Our starting design is a minibinder of 63 residues, modelled against a bacterial protein containing a polymerase beta nucleotidyltransferase domain. Every structure and every statement about binding here comes from prediction, and nothing has been measured.

The target: MELNLTHISPLPTSVIEFIESLAKNINVNRIIVFGSRANSDYNKYSDLDLAIDAPSITKIEWLQIKEYAYYDVRTVIQISLIHYNINPLRLQNQILTTGKIIYVK

The starting binder: QITREELVQARKVFRYARYEEHKGEGGYPSSDFGISEKEIAEMRALSPEEYAFYRNIAKELMN

Predicted complex (target, then binder):
Amino acid sequence: MELNLTHISPLPTSVIEFIESLAKNINVNRIIVFGSRANSDYNKYSDLDLAIDAPSITKIEWLQIKEYAYYDVRTVIQISLIHYNINPLRLQNQILTTGKIIYVK
Amino acid sequence: QITREELVQARKVFRYARYEEHKGEGGYPSSDFGISEKEIAEMRALSPEEYAFYRNIAKELMN
Repeated sequence: MELNLTHISPLPTSVIEFIESLAKNINVNRIIVFGSRANSDYNKYSDLDLAIDAPSITKIEWLQIKEYAYYDVRTVIQISLIHYNINPLRLQNQILTTGKIIYVK
Repeated sequence: QITREELVQARKVFRYARYEEHKGEGGYPSSDFGISEKEIAEMRALSPEEYAFYRNIAKELMN
């Protein structure tokens, strides 16, 4: 499934480029949007909550991605990243049930 | 251009401004705006000049 941003638009160019960089990462299998943007009642400044299915990503690379999203993506939007694979199964199931898959490798 | 620290502060000021804007609408909790009580206190401790500086950065980032 190619990256599909249509259900979480609008997003600033800086955020779109960041999500595109995640989709190009060889370690990323899926990107799931959850939280307010996964529901129909959000605005253009709502938080962007992303769960990243990346079972083989190293801890160092994961922390670098989180740091980049926090310090270097030039936006007022808060980007929150969850490493899907290290969470309990209950939370994984809740993310898939309530979220929207926007990318599959 | 904007430093990493200025970006983070501008984002906090943006969320704080939205939180304050909605307090008069029946009192939404700070968690609805992604801002902690500690961060609220930090934002209220800013001088008017510091607050205006970060508000201007936030406005630039909204474009």

The binder lays its first helix across a target helix and the neighbouring loops. Binder Arg4 pairs with target Glu67 and Asp72, Leu7 rests on Asp72 and Arg74, and Val8 sits against Tyr70 and Tyr71. Further along, binder Arg11 hydrogen-bonds to the target backbone, Phe14 meets Tyr45 and Val76, and Arg15 reaches Gln78. From the binder's third helix, Leu61 and Met62 also close in on target Val76.

We compare each mutant with the parent sequence, meaning the best design so far. Replacements are always in the binder, and the residues they touch belong to the target.

We begin with Arg15→Lys/Arg18→Pro, both in the first helix. Arg15 hydrogen-bonds to Gln78, while Arg18 only grazes Asn43 and Tyr45. The mutant comes out behind in the prediction, and it cannot be placed reliably on the target. Proline may disturb the helix, and lysine has fewer ways to hydrogen-bond than arginine, so either could be responsible.

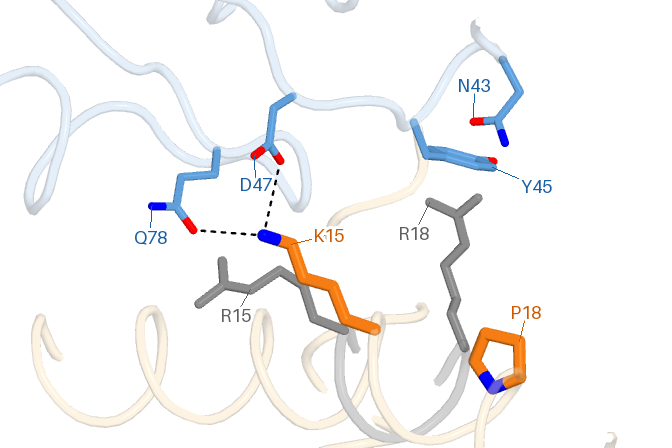
Arg15→Lys/Arg18→Pro near target Asn43, Tyr45, Asp47 and Gln78, with old side chains in gray, new ones in orange and target residues in blue. Only one of the repeated predictions is pictured each time, with dashes for its possible hydrogen bonds; only those that persist from model to model count as bonds in the text.

Arg4→Gln/Arg15→Glu changes two arginines on that helix. Arg4 forms salt bridges with Glu67 and Asp72 and leans on Tyr71, and Arg15 has its bond to Gln78. Predicted affinity falls, with no dependable binding position. Removing two positive charges and adding a negative one plausibly suits this acidic surface poorly.

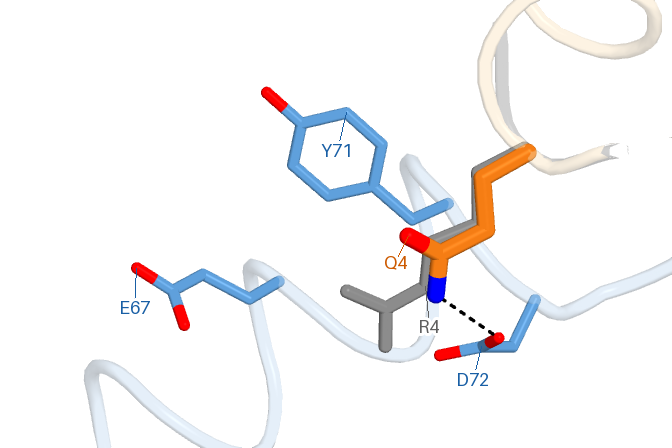
Arg4→Gln beside target Glu67, Tyr71 and Asp72.

Now take Arg4→Ala/Leu7→Val, which shortens both the salt-bridging arginine and the leucine lying on Asp72 and Arg74. Computed binding goes down, and the placement is uncertain. Alanine cannot pair with the acids, and valine has less reach than leucine, but we cannot separate their effects.

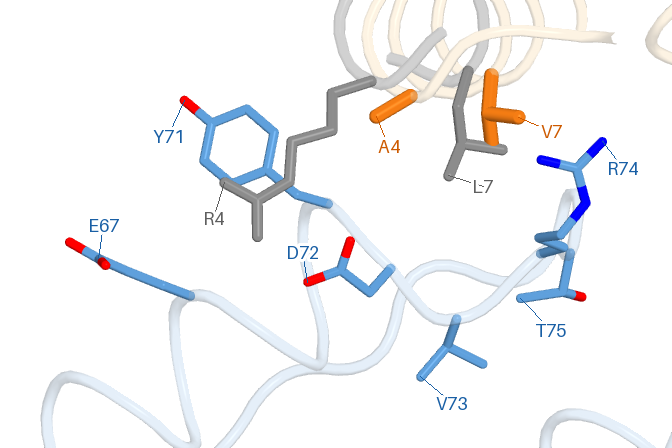
Arg4→Ala/Leu7→Val with target Glu67 and Tyr71 through Thr75.

Phe14→Ile is a single replacement, at the ring that sits against Tyr45 and Val76. It gives a predicted loss and no trustworthy pose. Isoleucine is hydrophobic too, so the likely issue is size and shape: a broad, flat ring can cover this patch in a way a shorter, branched chain cannot.

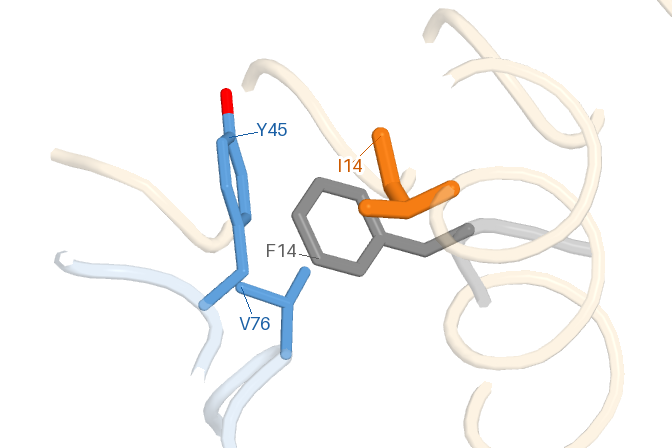
Phe14→Ile next to target Tyr45 and Val76.

Next comes Arg11→Tyr, in the middle of the first helix. The arginine hydrogen-bonds to the backbone of Tyr70, Val73 and Thr75 and lies against Val76. This mutant is expected to be a much weaker binder, and its position is unresolved. Arginine's guanidinium group can donate hydrogen bonds to several carbonyl oxygens at once, which a rigid ring with one hydroxyl probably cannot imitate.

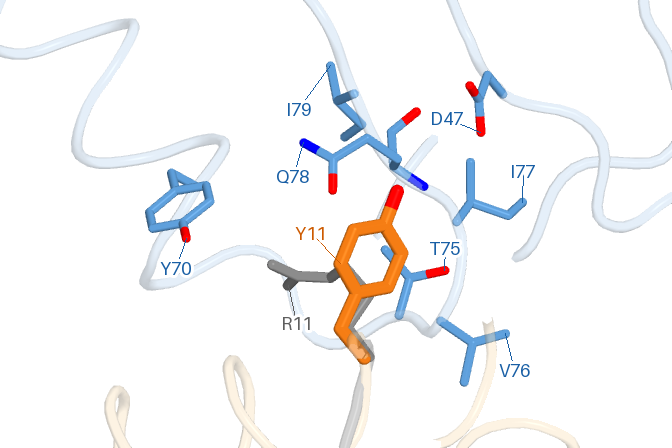
Arg11→Tyr laid onto the parent's pose, near target Asp47, Tyr70 and Thr75 through Ile79.

With Leu7→Asn, a polar side chain replaces the leucine resting on Asp72 and Arg74. Predicted affinity rises. Asn7 hydrogen-bonds to the backbone of Tyr71, Val73 and Thr75 while staying against Arg74, and binder Arg4 settles more closely on Asp72. The amide, both donor and acceptor, seems to satisfy backbone groups that leucine could only cover. This becomes the parent sequence, in which binder Arg15 now forms a salt bridge with Asp47 and rests on Gln78.

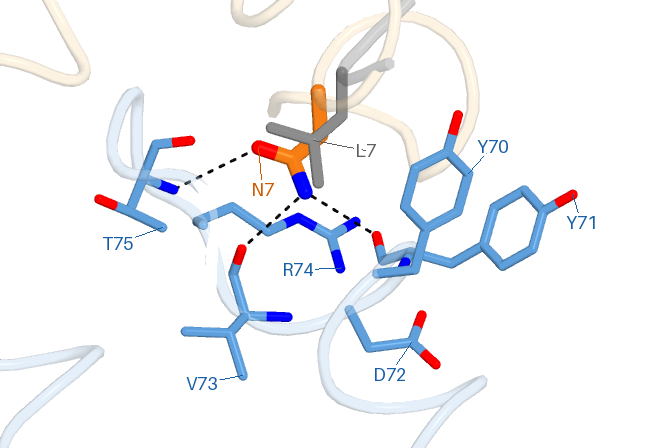
Leu7→Asn alongside target Tyr70 through Thr75.

Asn7→Ser/Phe14→Leu alters that backbone-bonding asparagine together with the ring on Tyr45 and Val76. The predicted loss is large, and no reliable pose emerges. Serine may be too short to make asparagine's bonds, and leucine, like isoleucine before it, lacks the ring. Both could contribute.

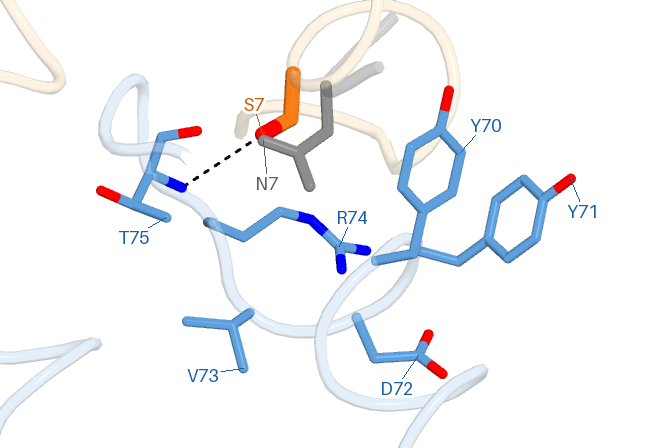
Asn7→Ser alongside target Tyr70 through Thr75.

In Arg4→Ile/Arg15→Ser, we exchange the arginine paired with Glu67 and Asp72 and the one paired with Asp47. Computed binding goes down sharply, leaving the binder's position in doubt. Neither new side chain can form a salt bridge, so the helix presumably loses a charged anchor at each end of its contact face.

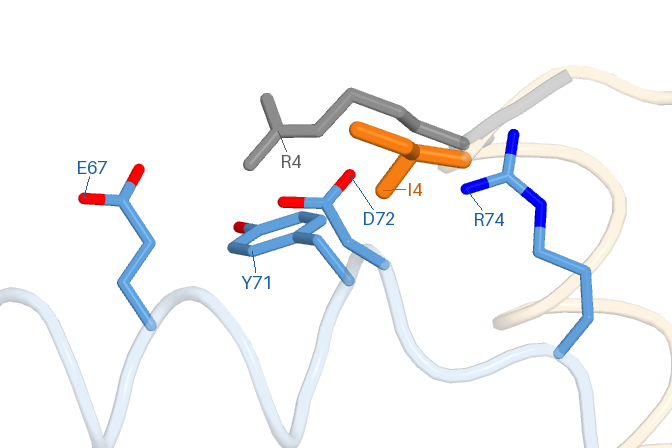
Arg4→Ile laid onto the parent's pose, near target Glu67, Tyr71, Asp72 and Arg74.

Arg4→Lys/Lys12→Arg swaps the two kinds of basic residue. Arg4 spans Glu67 and Asp72, whereas Lys12 just brushes Tyr70. The prediction puts this mutant behind. Lys4 still touches Tyr71 and pairs with Asp72 but misses Glu67, and Arg12 finds no lasting partner. Lysine's smaller charged tip may fit this site less well, although the replacement at position 12 could share the blame.

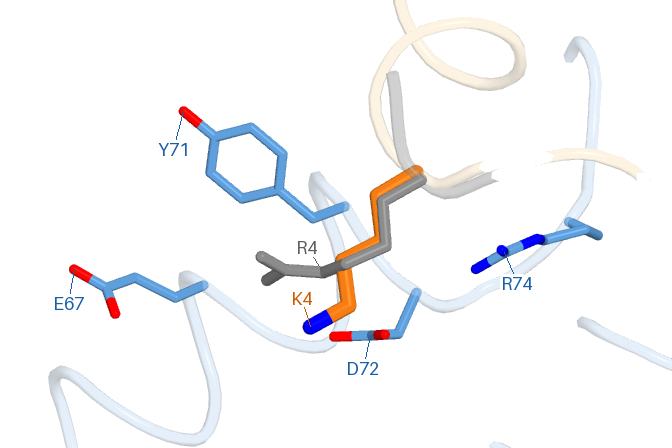
Arg4→Lys near target Glu67, Tyr71, Asp72 and Arg74.

Arg4→Leu/Lys12→Leu puts hydrophobic side chains at the same positions, the one facing the acid pair and the one skimming Tyr70. Predicted affinity falls steeply, and the complex has no well-defined arrangement. Leucine might still lean on Tyr71, but it offers the acids nothing. Since Lys12 hardly touches the target, position 4 is the likelier cause.

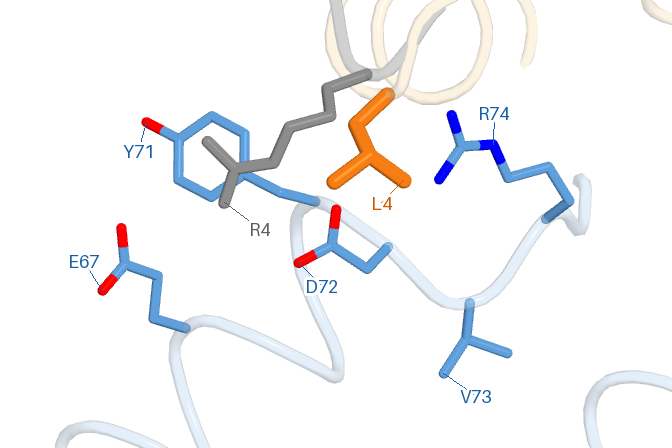
Arg4→Leu laid onto the parent's pose, near target Glu67 and Tyr71 through Arg74.

Consider Arg4→Ala/Arg11→Ser, which trims the arginine on the acid pair and the arginine bonded to the target backbone. We get a large predicted loss and an uncertain pose. These small side chains probably reach neither set of partners, a reading that fits the earlier single replacement of Arg11.

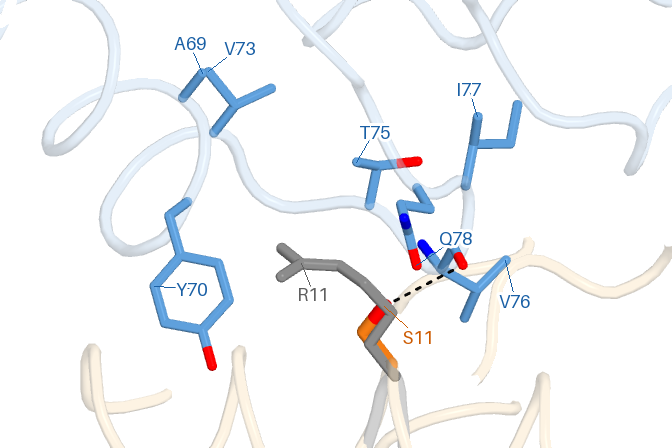
Arg11→Ser with target Ala69, Tyr70, Val73 and Thr75 through Gln78.

Ile2→Asp/Leu61→Ile takes us to the two ends of the binder. Ile2, in the opening loop, uses its backbone to hydrogen-bond to Arg74, and Leu61 lies against Arg74, Thr75 and Val76. The mutant is expected to be a weaker binder. Ile61 keeps the same neighbours, but Asp2 makes no persistent contact, despite carrying the opposite charge to Arg74. The lost backbone bond may matter, as may isoleucine's different branching.

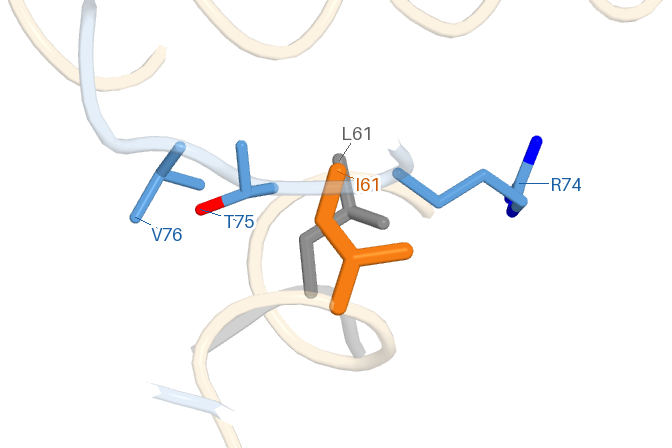
Leu61→Ile against target Arg74, Thr75 and Val76.

Arg4→Lys/Arg11→Lys keeps the positive charge both at the acid pair and at the backbone of Tyr70, Val73 and Thr75. It comes out far behind in the prediction, without a credible placement. The earlier Lys4 mutant held its pose, which casts suspicion on Lys11. Charge alone appears insufficient there, and the forked geometry of arginine probably matters.

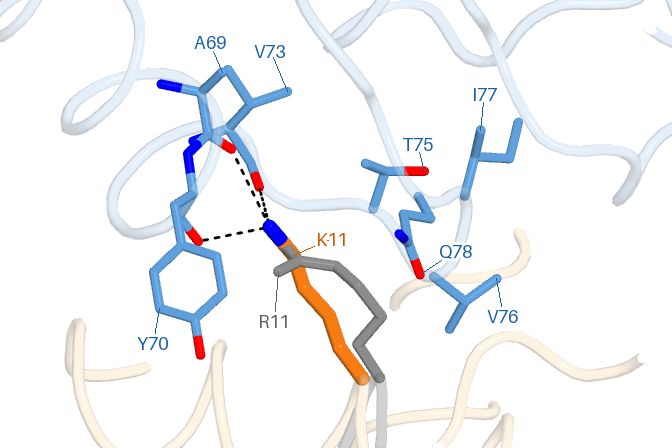
Arg11→Lys with target Ala69, Tyr70, Val73 and Thr75 through Gln78.

Now we have Arg18→Tyr/Met62→Ala. Arg18 lies at the fringe of Asn43 and Tyr45, and Met62, in the third helix, rests on Tyr45 and Val76. Computed binding goes up. Tyr18 makes a hydrogen bond to Asn43, Ala62 keeps methionine's partners, and binder Ile2 now also nestles against Arg74. The new bond may help, or a smaller residue at 62 may allow a closer fit. We cannot tell which, and both replacements enter the parent sequence.

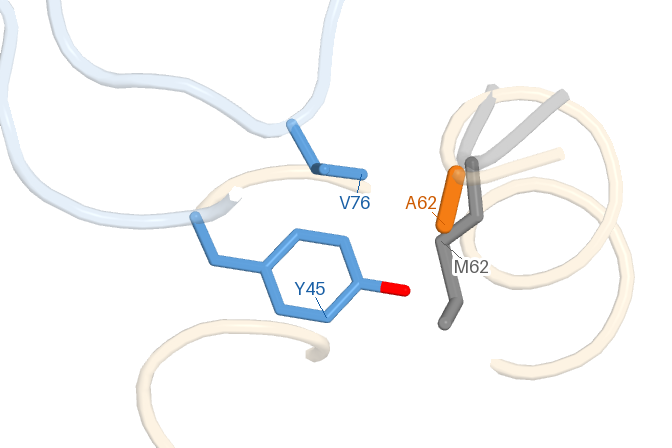
Met62→Ala beside target Tyr45 and Val76.

Ala17→Gln/Arg55→Tyr involves the first and third helices, at positions with no lasting hold on the target. The result is a predicted gain. Neither new residue makes a steady contact either, so the interface does not explain it, and an effect on the binder's own fold is only a guess. We carry both replacements forward.

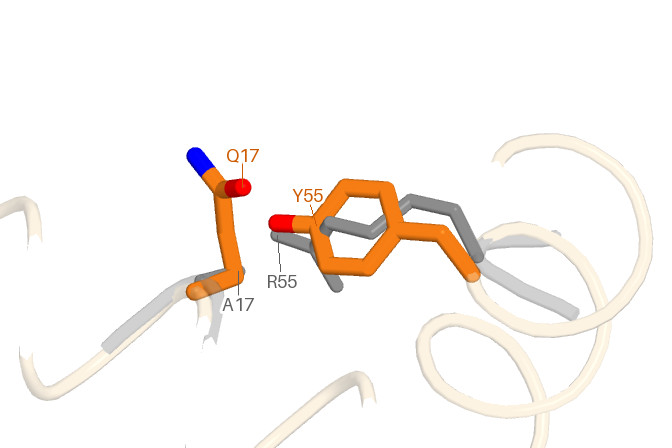
Ala17→Gln/Arg55→Tyr, with no target residue close enough to be drawn.

Asn56→Ala changes another third-helix residue that stays clear of the target. Predicted affinity is essentially unchanged. Alanine stays clear as well, and its liking for helices brings no evident benefit, so the parent sequence keeps Asn56.

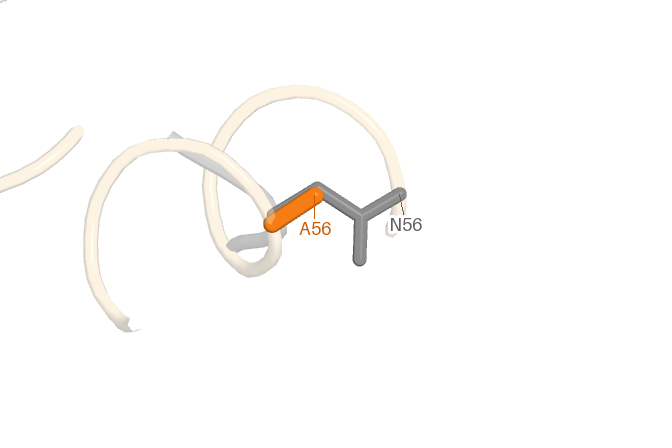
Asn56→Ala, with no target residue near enough to show.

Gln9→Met/Tyr18→Arg returns us to the first helix. Gln9 has no regular partner, while Tyr18 bonds to Asn43 and, in this parent, also rests on Tyr45. Computed binding stays about level, and the parent sequence stands. Met9 finds no partner, Arg18 touches Tyr45 without the Asn43 bond, and binder Arg4 loses its salt bridge to Glu67. Those lost bonds therefore seem individually dispensable, which cautions us against crediting Tyr18 for the earlier predicted gain or blaming Glu67 alone for the first Lys4 result.

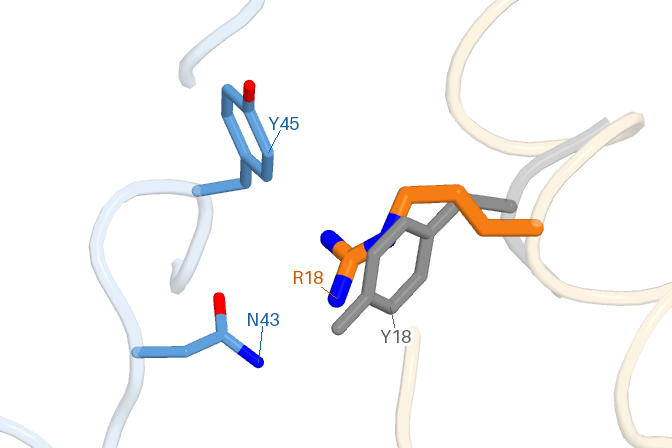
Tyr18→Arg next to target Asn43 and Tyr45.

The best design overall is thus Leu7→Asn/Ala17→Gln/Arg18→Tyr/Arg55→Tyr/Met62→Ala. It is expected to be a far stronger binder than the starting design, and its interface is predicted with confidence.

Its sequence: QITREENVQARKVFRYQYYEEHKGEGGYPSSDFGISEKEIAEMRALSPEEYAFYYNIAKELAN

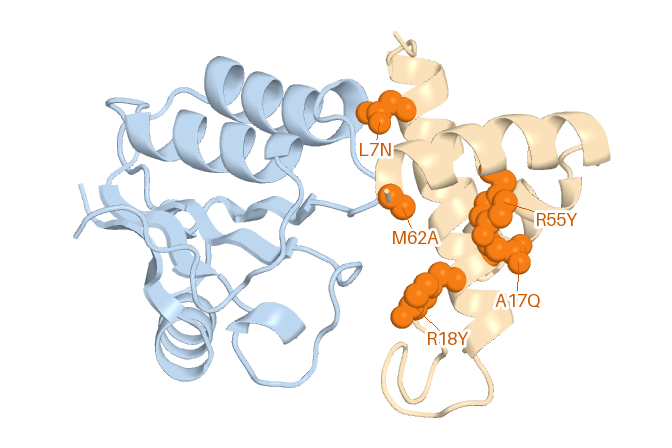
The final complex, with the target in pale blue, the binder in pale orange and the side chains that differ from the start as orange spheres.

So what does this target want? The predictions favor a helix that supplies hydrogen bonds to the target backbone from Tyr70 to Thr75, through asparagine at binder position 7 and arginine at 11. They also favor phenylalanine at 14, against target Tyr45 and Val76. These three positions have the clearest support, because each was changed on its own.

On either side, they favor binder Arg4 facing target Glu67 and Asp72, and binder Arg15 facing target Asp47, although that evidence comes from paired replacements. Binder Ile2, Val8 and Leu61 add nonpolar contact. Alanine suffices at 62, and position 18 accepts tyrosine or arginine.

What the predictions discourage is treating similar residues as interchangeable, such as lysine for an anchoring arginine or an aliphatic chain for the ring at 14. They also argue against removing positive charge opposite the target's acids and, more tentatively, against proline in the binding helix.